# Nanobody mutations at a helix-and-strand surface of an ABM domain

A phenylalanine on a strand stood out in an otherwise mostly helical site, rich in polar and acidic side chains. This site, on an ABM domain-containing protein from Actinomycetes, was the target of a series of nanobody designs.

Target sequence: MSTSQKFVQIVDFETDRIDEMRALAEEGEQGFAGREDAPKRRLVLRDRNRPDHYLVVVEFDSYEAAMRNSESEETGKFAQRMAALCTRPPTFTDCDVVDAAEF

Starting nanobody: EVQLVESGGGVVQPGGSLRLSCAASGFTNNFNTMYWYRQAAGIERELIASIDMFGNADYVDSVKGRFTISRDNSENTMYLQMNSLRAEDTGLYYCARPRGFGGTFENATPETMDYWGQGTLVTVSS

Structure prediction before any mutation:
């Protein structure tokens, strides 16, 4: 039985190859299909003040799901390909969701 | 089984050099940032340096300019080249990594690490 709190990973990256990044993201979604530990929702954000700067908000059902996802071979290959498109190393911030609302 | 194994510790005189290695095995992927910590007698483990997958390194001020962290992703091995060693560098040196991708150098405390090596002893004595 799971009583897990929702978990969000924020990915901070810079790229001048956003079209390739988007194609990679679409490919990755197909590879994750059907997995219990796959991301449940994501938002890709472009920083209005820094045109090559993006943030991705990735939601998982729990910290455990996110960690199992990060340990998979598929996620590792995806992460390597994503980072190769970046102009500097991406950073990852792990967050527990402490509040959420719909308006 | 996942393992981190340090090697390369020893006894050296002040001003000397040592090169530590951390061999990683059993991990499904190696995208994680890897870290060196050290522990002197009577104090808690302290962060020394980190290196990400692309070789970008961060250091605490006390070792900047003297220590160089590097990694060989094809060998799944991280290194710490220690030059101009001082008595205060004496301690047990650990490599570590978290389970996931998250974290920053500023927030890398021992509690955020999921995997640790056994440690390799560095003694700097005259």
């Amino acid at each position: 039985m799971s009583t897990s709190q929702k978990f969000v990973q924020i990915v901070d990256f810079e790229t001048d190859r956003i079209d390739e990044m988007r194609a990679l993201a679409e490919e990755g979604e197909q590879g994750f299909a059907g997995r219990e530990d796959a991301p449940k929702r994501r938002l890709v954000l472009r920083d209005r003040n820094r045109p090559d700067h993006y943030l991705v908000v990735v939601e998982f059902d729990s910290y455990e799901a996110a960690m199992r996802n990060s340990e998979s071979e598929e996620t590792g290959k995806f992460a390597q390909r994503m980072a190769a498109l970046c102009t500097r190393p991406p950073t990852f911030t792990d967050c527990d969701v402490v509040d959420a609302a719909e308006f | 089984e996942v393992q981190l194994v340090e090697s390369g510790g020893g006894v050296v005189q002040p001003g000397g050099s040592l090169r530590l290695s951390c061999a990683a095995s059993g991990f499904t992927n190696n995208f994680n940032t890897m870290y060196w910590y050290r522990q002197a007698a009577g104090i808690e483990r302290e962060l020394i340096a980190s290196i990400d997958m692309f070789g970008n390194a961060d250091y605490v001020d006390s070792v900047k300019g003297r220590f160089t962290i590097s990694r060989d992703n094809s060998e799944n091995t991280m290194y710490l080249q220690m030059n101009s060693l001082r008595a205060e560098d004496t301690g047990l040196y650990y490599c570590a990594r978290p389970r996931g991708f998250g974290g920053t150098f500023e927030n890398a405390t021992p509690e955020t690490m999921d995997y640790w090596g056994q440690g390799t002893l560095v003694t700097v004595s005259s």

Every structure and every effect on binding described here came from calculation, not experiment. Residues are numbered sequentially along each chain, not by an antibody scheme.

Each design was built on the best one so far, the baseline, and compared with it. Its mutations were carried forward only if it became the new baseline.

## F31V

The CDR1 mutation F31V was predicted to be tolerated. Phe31 had rested against target Gln80, whereas the smaller valine only grazed Ser70, Thr75, Gly76 and Ala79. New contacts, from binder Phe54 to target Phe92 and binder Phe101 to target Gln9, may have compensated. The starting design remained the baseline.

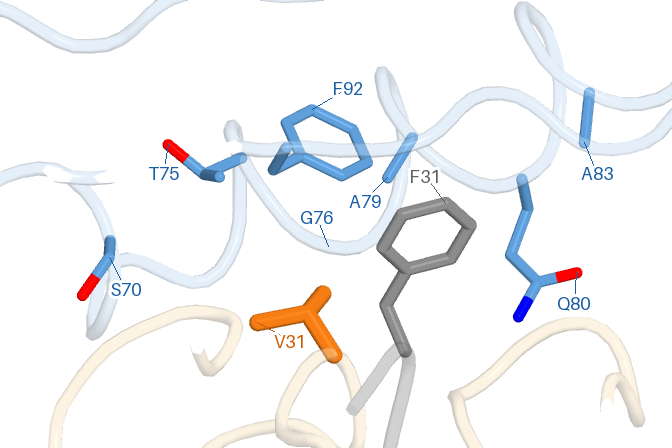
F31V, with the old side chain in gray, the new one in orange and target residues including Ala79 and Gln80 in blue. The close-ups each come from a single predicted structure, whose polar contacts are dashed; the text goes by what most predictions agree on, which may be fewer bonds.

## G100L

G100L, in CDR3, ranked worse. Gly100 had lain just within reach of target Met67 and Ser70, and with leucine the nanobody could not be placed reliably. A bulky side chain may have disturbed the fit of the loop.

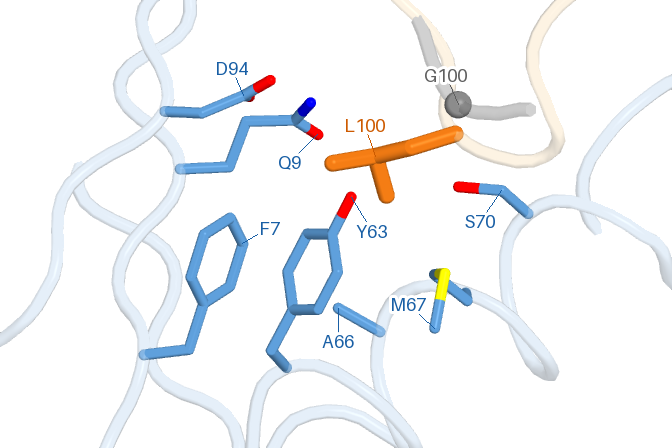
G100L among target Tyr63, Met67, Ser70 and Asp94.

## M53L and F101L

Pairing M53L in CDR2 with F101L in CDR3 left the ranking about level and the baseline unchanged. Leu53 lost methionine's contact with target Gln80. Leu101 kept target Phe92 but gave up Ser70, Thr75 and Ala79. New backbone hydrogen bonds from binder residues 101 and 102 to target Asp94 perhaps offset the lost packing.

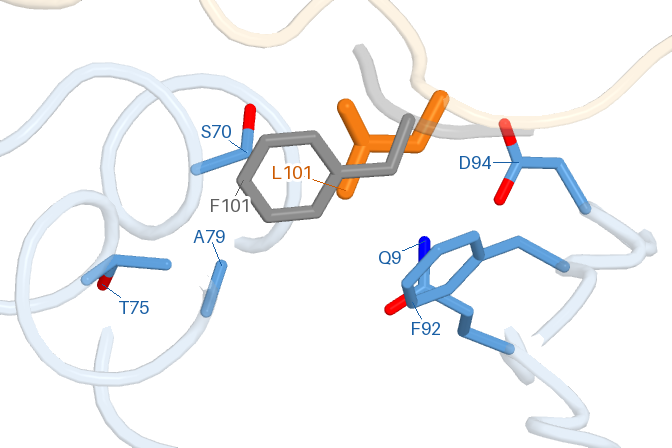
F101L beside target Ser70, Thr75, Phe92 and Asp94.

## T28K

The calculation favored T28K, which became the baseline. In CDR1, Thr28 had hydrogen-bonded to the backbone of target Glu71, while lysine lay against Glu73 instead. A long, positive side chain plausibly suited this acidic stretch, although no salt bridge was modelled.

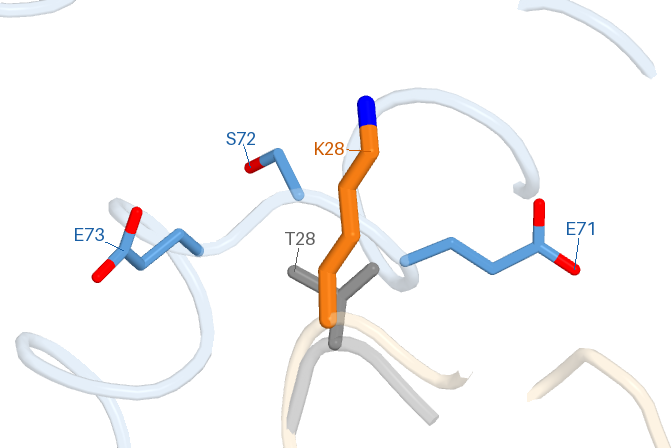
T28K beside target Glu71, Ser72 and Glu73.

## F31L and Y115E

Together, F31L and the CDR3 mutation Y115E were predicted to be severely damaging. In the baseline, Phe31 met target Ala79, Gln80 and Phe92, and Tyr115 hydrogen-bonded to target Glu71. The design removed both rings and yielded no dependable model, so the loss could not be traced to particular contacts.

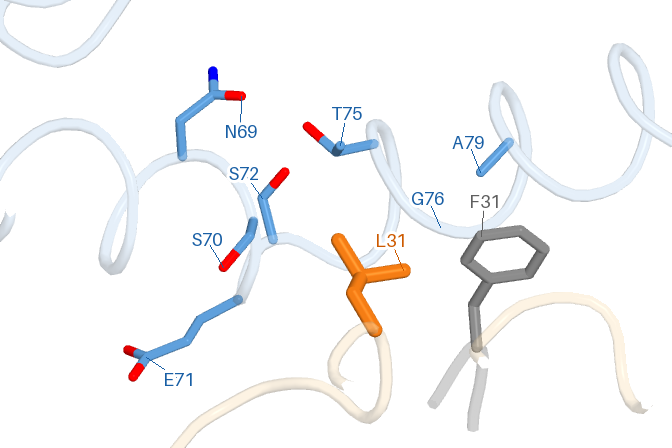
F31L with target Ser70, Thr75, Gly76 and Ala79.

## F31S and F54Y

The design carrying F31S and F54Y ranked worse. Ser31 exchanged aromatic packing for a hydrogen bond to the backbone of target Gly76. In CDR2, Tyr54 held target Ala83 but lost Pro89 and Pro90. Both mutations reduced nonpolar contact, and either could have been responsible.

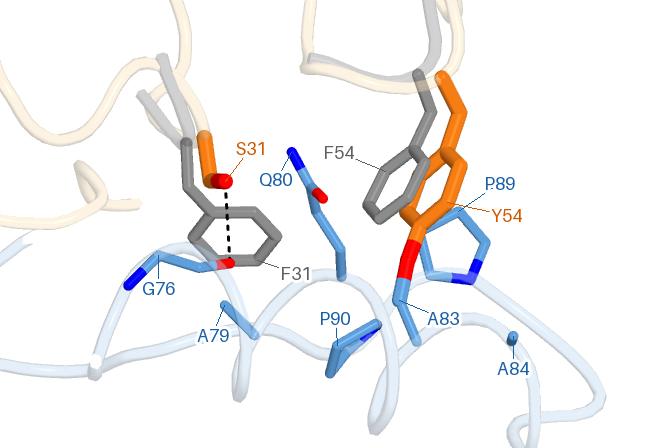
F31S and F54Y with target Gly76, Gln80, Ala83 and Pro89.

## Y115E

On its own, Y115E was disfavored by the calculation. The hydrogen bond from tyrosine to target Glu71 disappeared, and glutamate found no lasting partner, possibly because like charges repelled. The penalty was smaller than with F31L included, suggesting that leucine had added to the earlier loss.

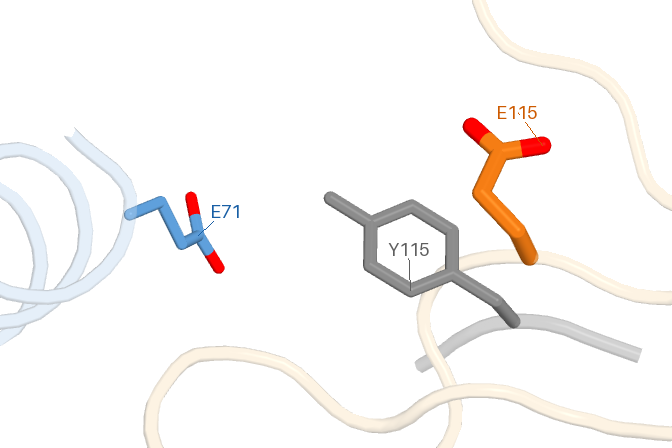
Y115E and target Glu71.

## R99F and G100V

R99F with G100V ranked far worse. Arg99, in CDR3, had formed salt bridges with target Glu64 and Glu71 while lying against Met67. Phenylalanine could not supply that charge, and valine may have constrained the loop, but no trustworthy complex emerged to distinguish these explanations.

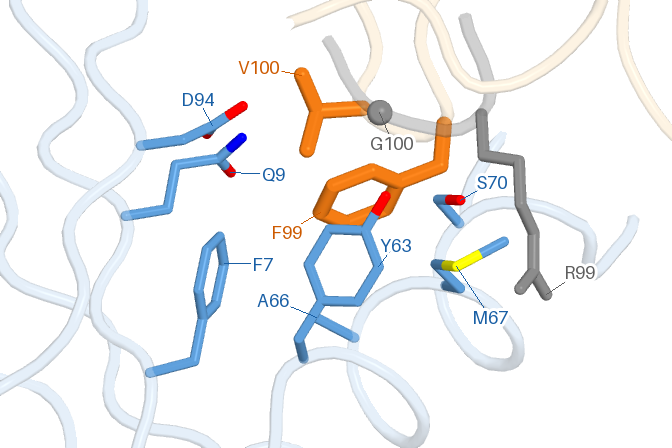
R99F and G100V with target Tyr63, Met67 and Ser70.

## M53F and F101Q

The combination of M53F and F101Q was predicted to be advantageous and became the baseline. Phe53 met target Gln80, as methionine had, but offered a flatter, more rigid surface. Gln101 kept target Phe92, lost Ser70 and Thr75, and gained a hydrogen bond to Gln9. Either mutation could have supplied the benefit.

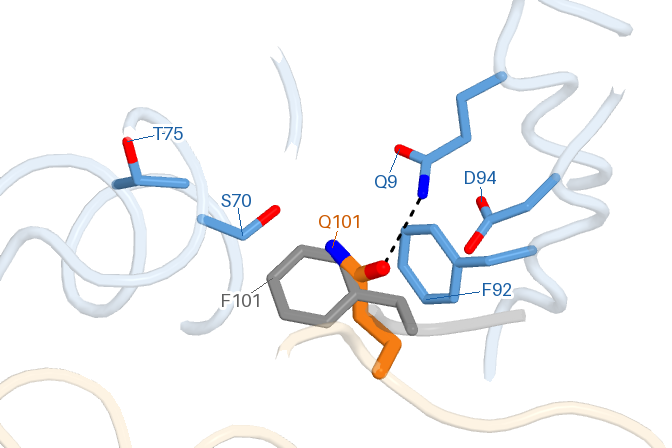
F101Q beside target Gln9, Ser70, Thr75 and Phe92.

## F31I and R99A

The calculation strongly disfavored F31I with R99A. The mutations removed a ring that touched target Ala79, Gln80, Ala83 and Phe92, along with the charge that paired with Glu64 and Glu71. The nanobody's position became uncertain, perhaps because two anchors had been weakened at once.

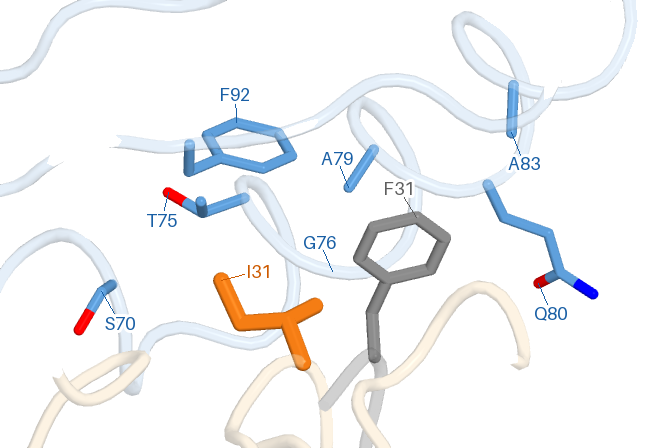
F31I with target Ala79, Gln80, Ala83 and Phe92.

## Q101F and G103V

Q101F with G103V ranked better, and both entered the baseline. The restored Phe101 traded the hydrogen bond to target Gln9 for packing against Ser70 and Thr75, while keeping Phe92. Binder Asn29 also gained hydrogen bonds to the backbone of target Glu71 and Ser72. Like the glycine before it, Val103 made no persistent target contact, so any contribution from it was presumably indirect.

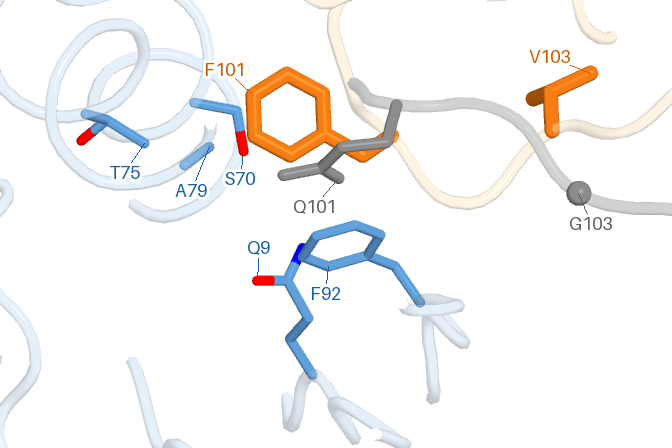
Q101F and G103V with target Gln9, Ser70, Thr75 and Phe92.

## R99H

R99H was predicted to be harmful. Histidine retained target Met67 and hydrogen-bonded to Glu71 and, through its backbone, Ser70, but arginine's salt bridges were gone. Binder Arg97 paired with target Glu71 without making up the loss. The shorter, mostly neutral histidine apparently could not replace a charge spanning Glu64 and Glu71.

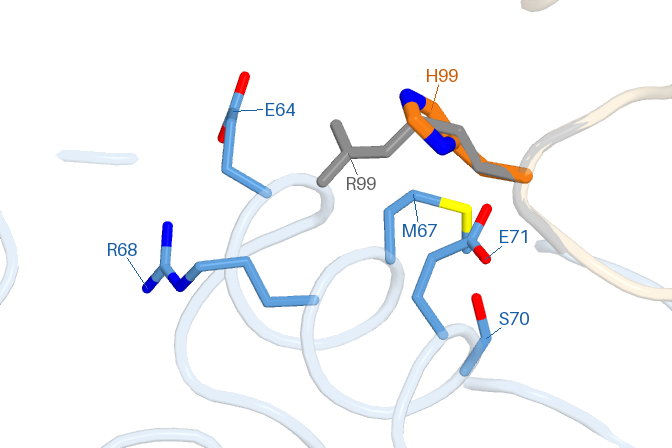
R99H among target Glu64, Met67, Ser70 and Glu71.

## F54Y and Y115W

Introducing F54Y and Y115W gave a design that ranked worse. Tyr54 preserved the contacts with target Ala83 and Pro89, while Trp115 leaned on target Glu71 without tyrosine's hydrogen bond. Binder Asn29 also lost its bonds to the backbone of target Glu71 and Ser72. These polar losses may have mattered, but neither mutation was isolated.

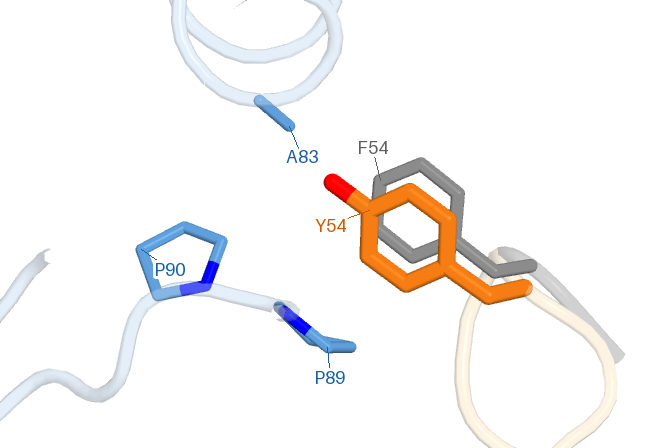
F54Y beside target Ala83, Pro89 and Pro90.

## N30P and F31L

The adjacent mutations N30P and F31L were disfavored. Asn30 had only brushed target Gln80, and proline made no stable contact. Leu31 reached target Gly76, Ala79 and Gln80 but no longer Ala83 or Phe92, and binder Asn29 again lost its bonds to target Glu71 and Ser72. A stiffened loop, the missing ring or both could explain the result.

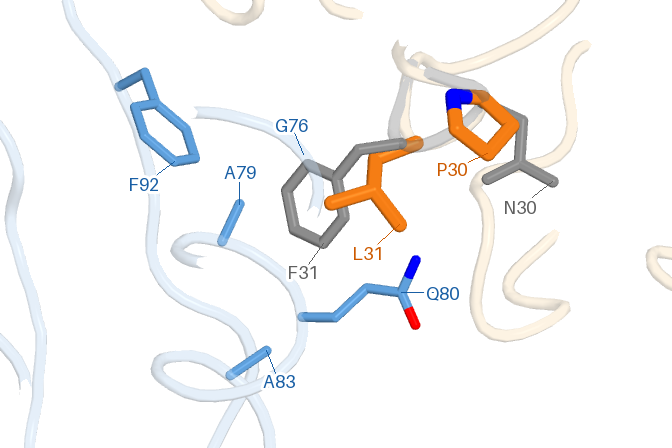
N30P and F31L with target Gly76, Ala79, Gln80 and Phe92.

## F53G and R99H

F53G combined with R99H was predicted to be very harmful, and no convincing arrangement of the complex was found. Glycine left no side chain to cover target Gln80, while histidine lacked arginine's reach toward the glutamates. Because R99H alone had cost less, Phe53 probably helped to support the interface.

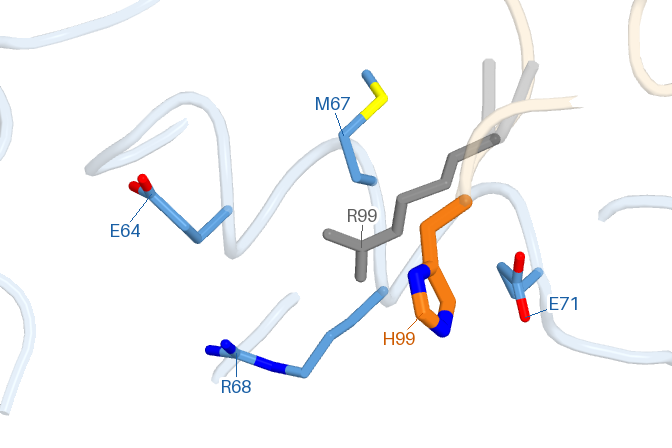
R99H with target Glu64, Met67, Arg68 and Glu71.

## F31Y and G102Y

With F31Y and G102Y, the design ranked far worse. Tyr31 kept target Ala79 and Gln80 but lost Ala83 and Phe92. Gly102 had skimmed target Phe92 and Asp94, whereas Tyr102 skimmed only Phe92, and binder Lys28 left target Glu73. A hydroxyl in a nonpolar patch or extra bulk in CDR3 may have been costly, though the contacts did not fully explain so large a drop.

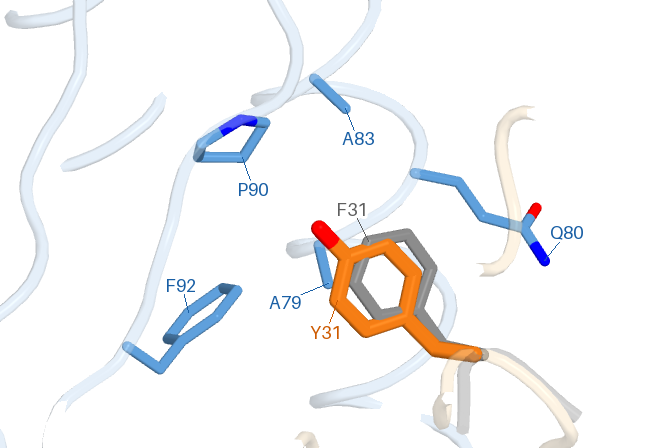
F31Y beside target Ala79, Gln80, Ala83 and Phe92.

## F31I and R99S

F31I with R99S was predicted to be damaging. Of the ring's target partners, Ile31 retained only Gln80. Ser99 still touched target Met67 and hydrogen-bonded to Ser70 and Glu71, and binder Arg97 formed a salt bridge with Glu71. As with histidine, the rearrangement did not replace the salt bridge to target Glu64.

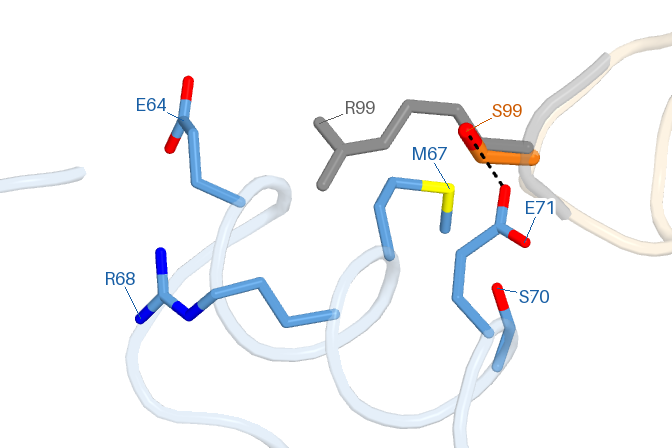
R99S among target Glu64, Met67, Ser70 and Glu71.

## G100I

G100I ranked worse. Where glycine had made only glancing contact, isoleucine packed against target Phe7, Tyr63, Ala66, Met67 and Asp94, so a lack of contact was not the explanation. Together with G100L, this suggested that the loop needed glycine's small size or backbone freedom.

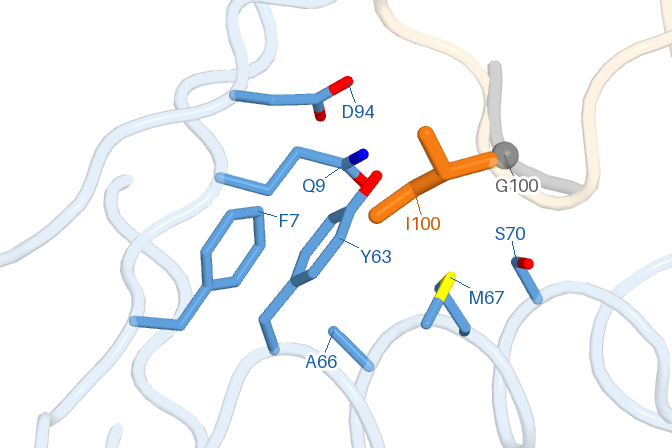
G100I among target Phe7, Tyr63, Ala66, Met67 and Asp94.

## The resulting nanobody

The best design overall carried T28K, M53F and G103V, with position 101 returned to phenylalanine. It ranked far better than the start, and its interface was predicted with confidence.

Final sequence: EVQLVESGGGVVQPGGSLRLSCAASGFKNNFNTMYWYRQAAGIERELIASIDFFGNADYVDSVKGRFTISRDNSENTMYLQMNSLRAEDTGLYYCARPRGFGVTFENATPETMDYWGQGTLVTVSS

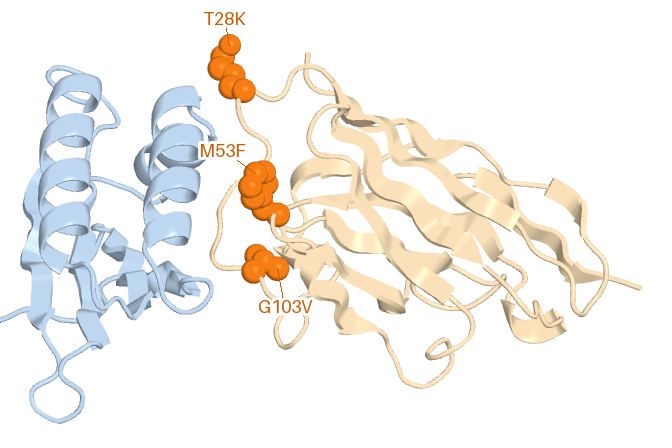
The final complex, with the target in pale blue, the binder in pale orange and the side chains of T28K, M53F and G103V as orange spheres.

## What the target asked of a binder

Along the acidic part of the site, the predictions favored long, positive side chains: binder Arg99 between target Glu64 and Glu71, despite the target's nearby Arg68, and binder Lys28 against Glu73. Hydrogen bonds accompanied them, from binder Tyr115 to target Glu71 and from binder Asn29 to the target backbone between Ser70 and Ser72.

Elsewhere they favored phenylalanine: at binder position 31 against target Ala79, Gln80, Ala83 and Phe92, at 53 over Gln80, and at 54 beside Ala83 and Pro89. Position 101 appeared more permissive, with each side chain tried there touching target Phe92.

The predictions argued against replacing Arg99, placing an acid at 115 or adding bulk at Gly100, even when that bulk made new contacts. Valine was tolerated at 31 in the starting design, but every other replacement there ranked worse, as did tyrosine at 54, although always in company with a second mutation.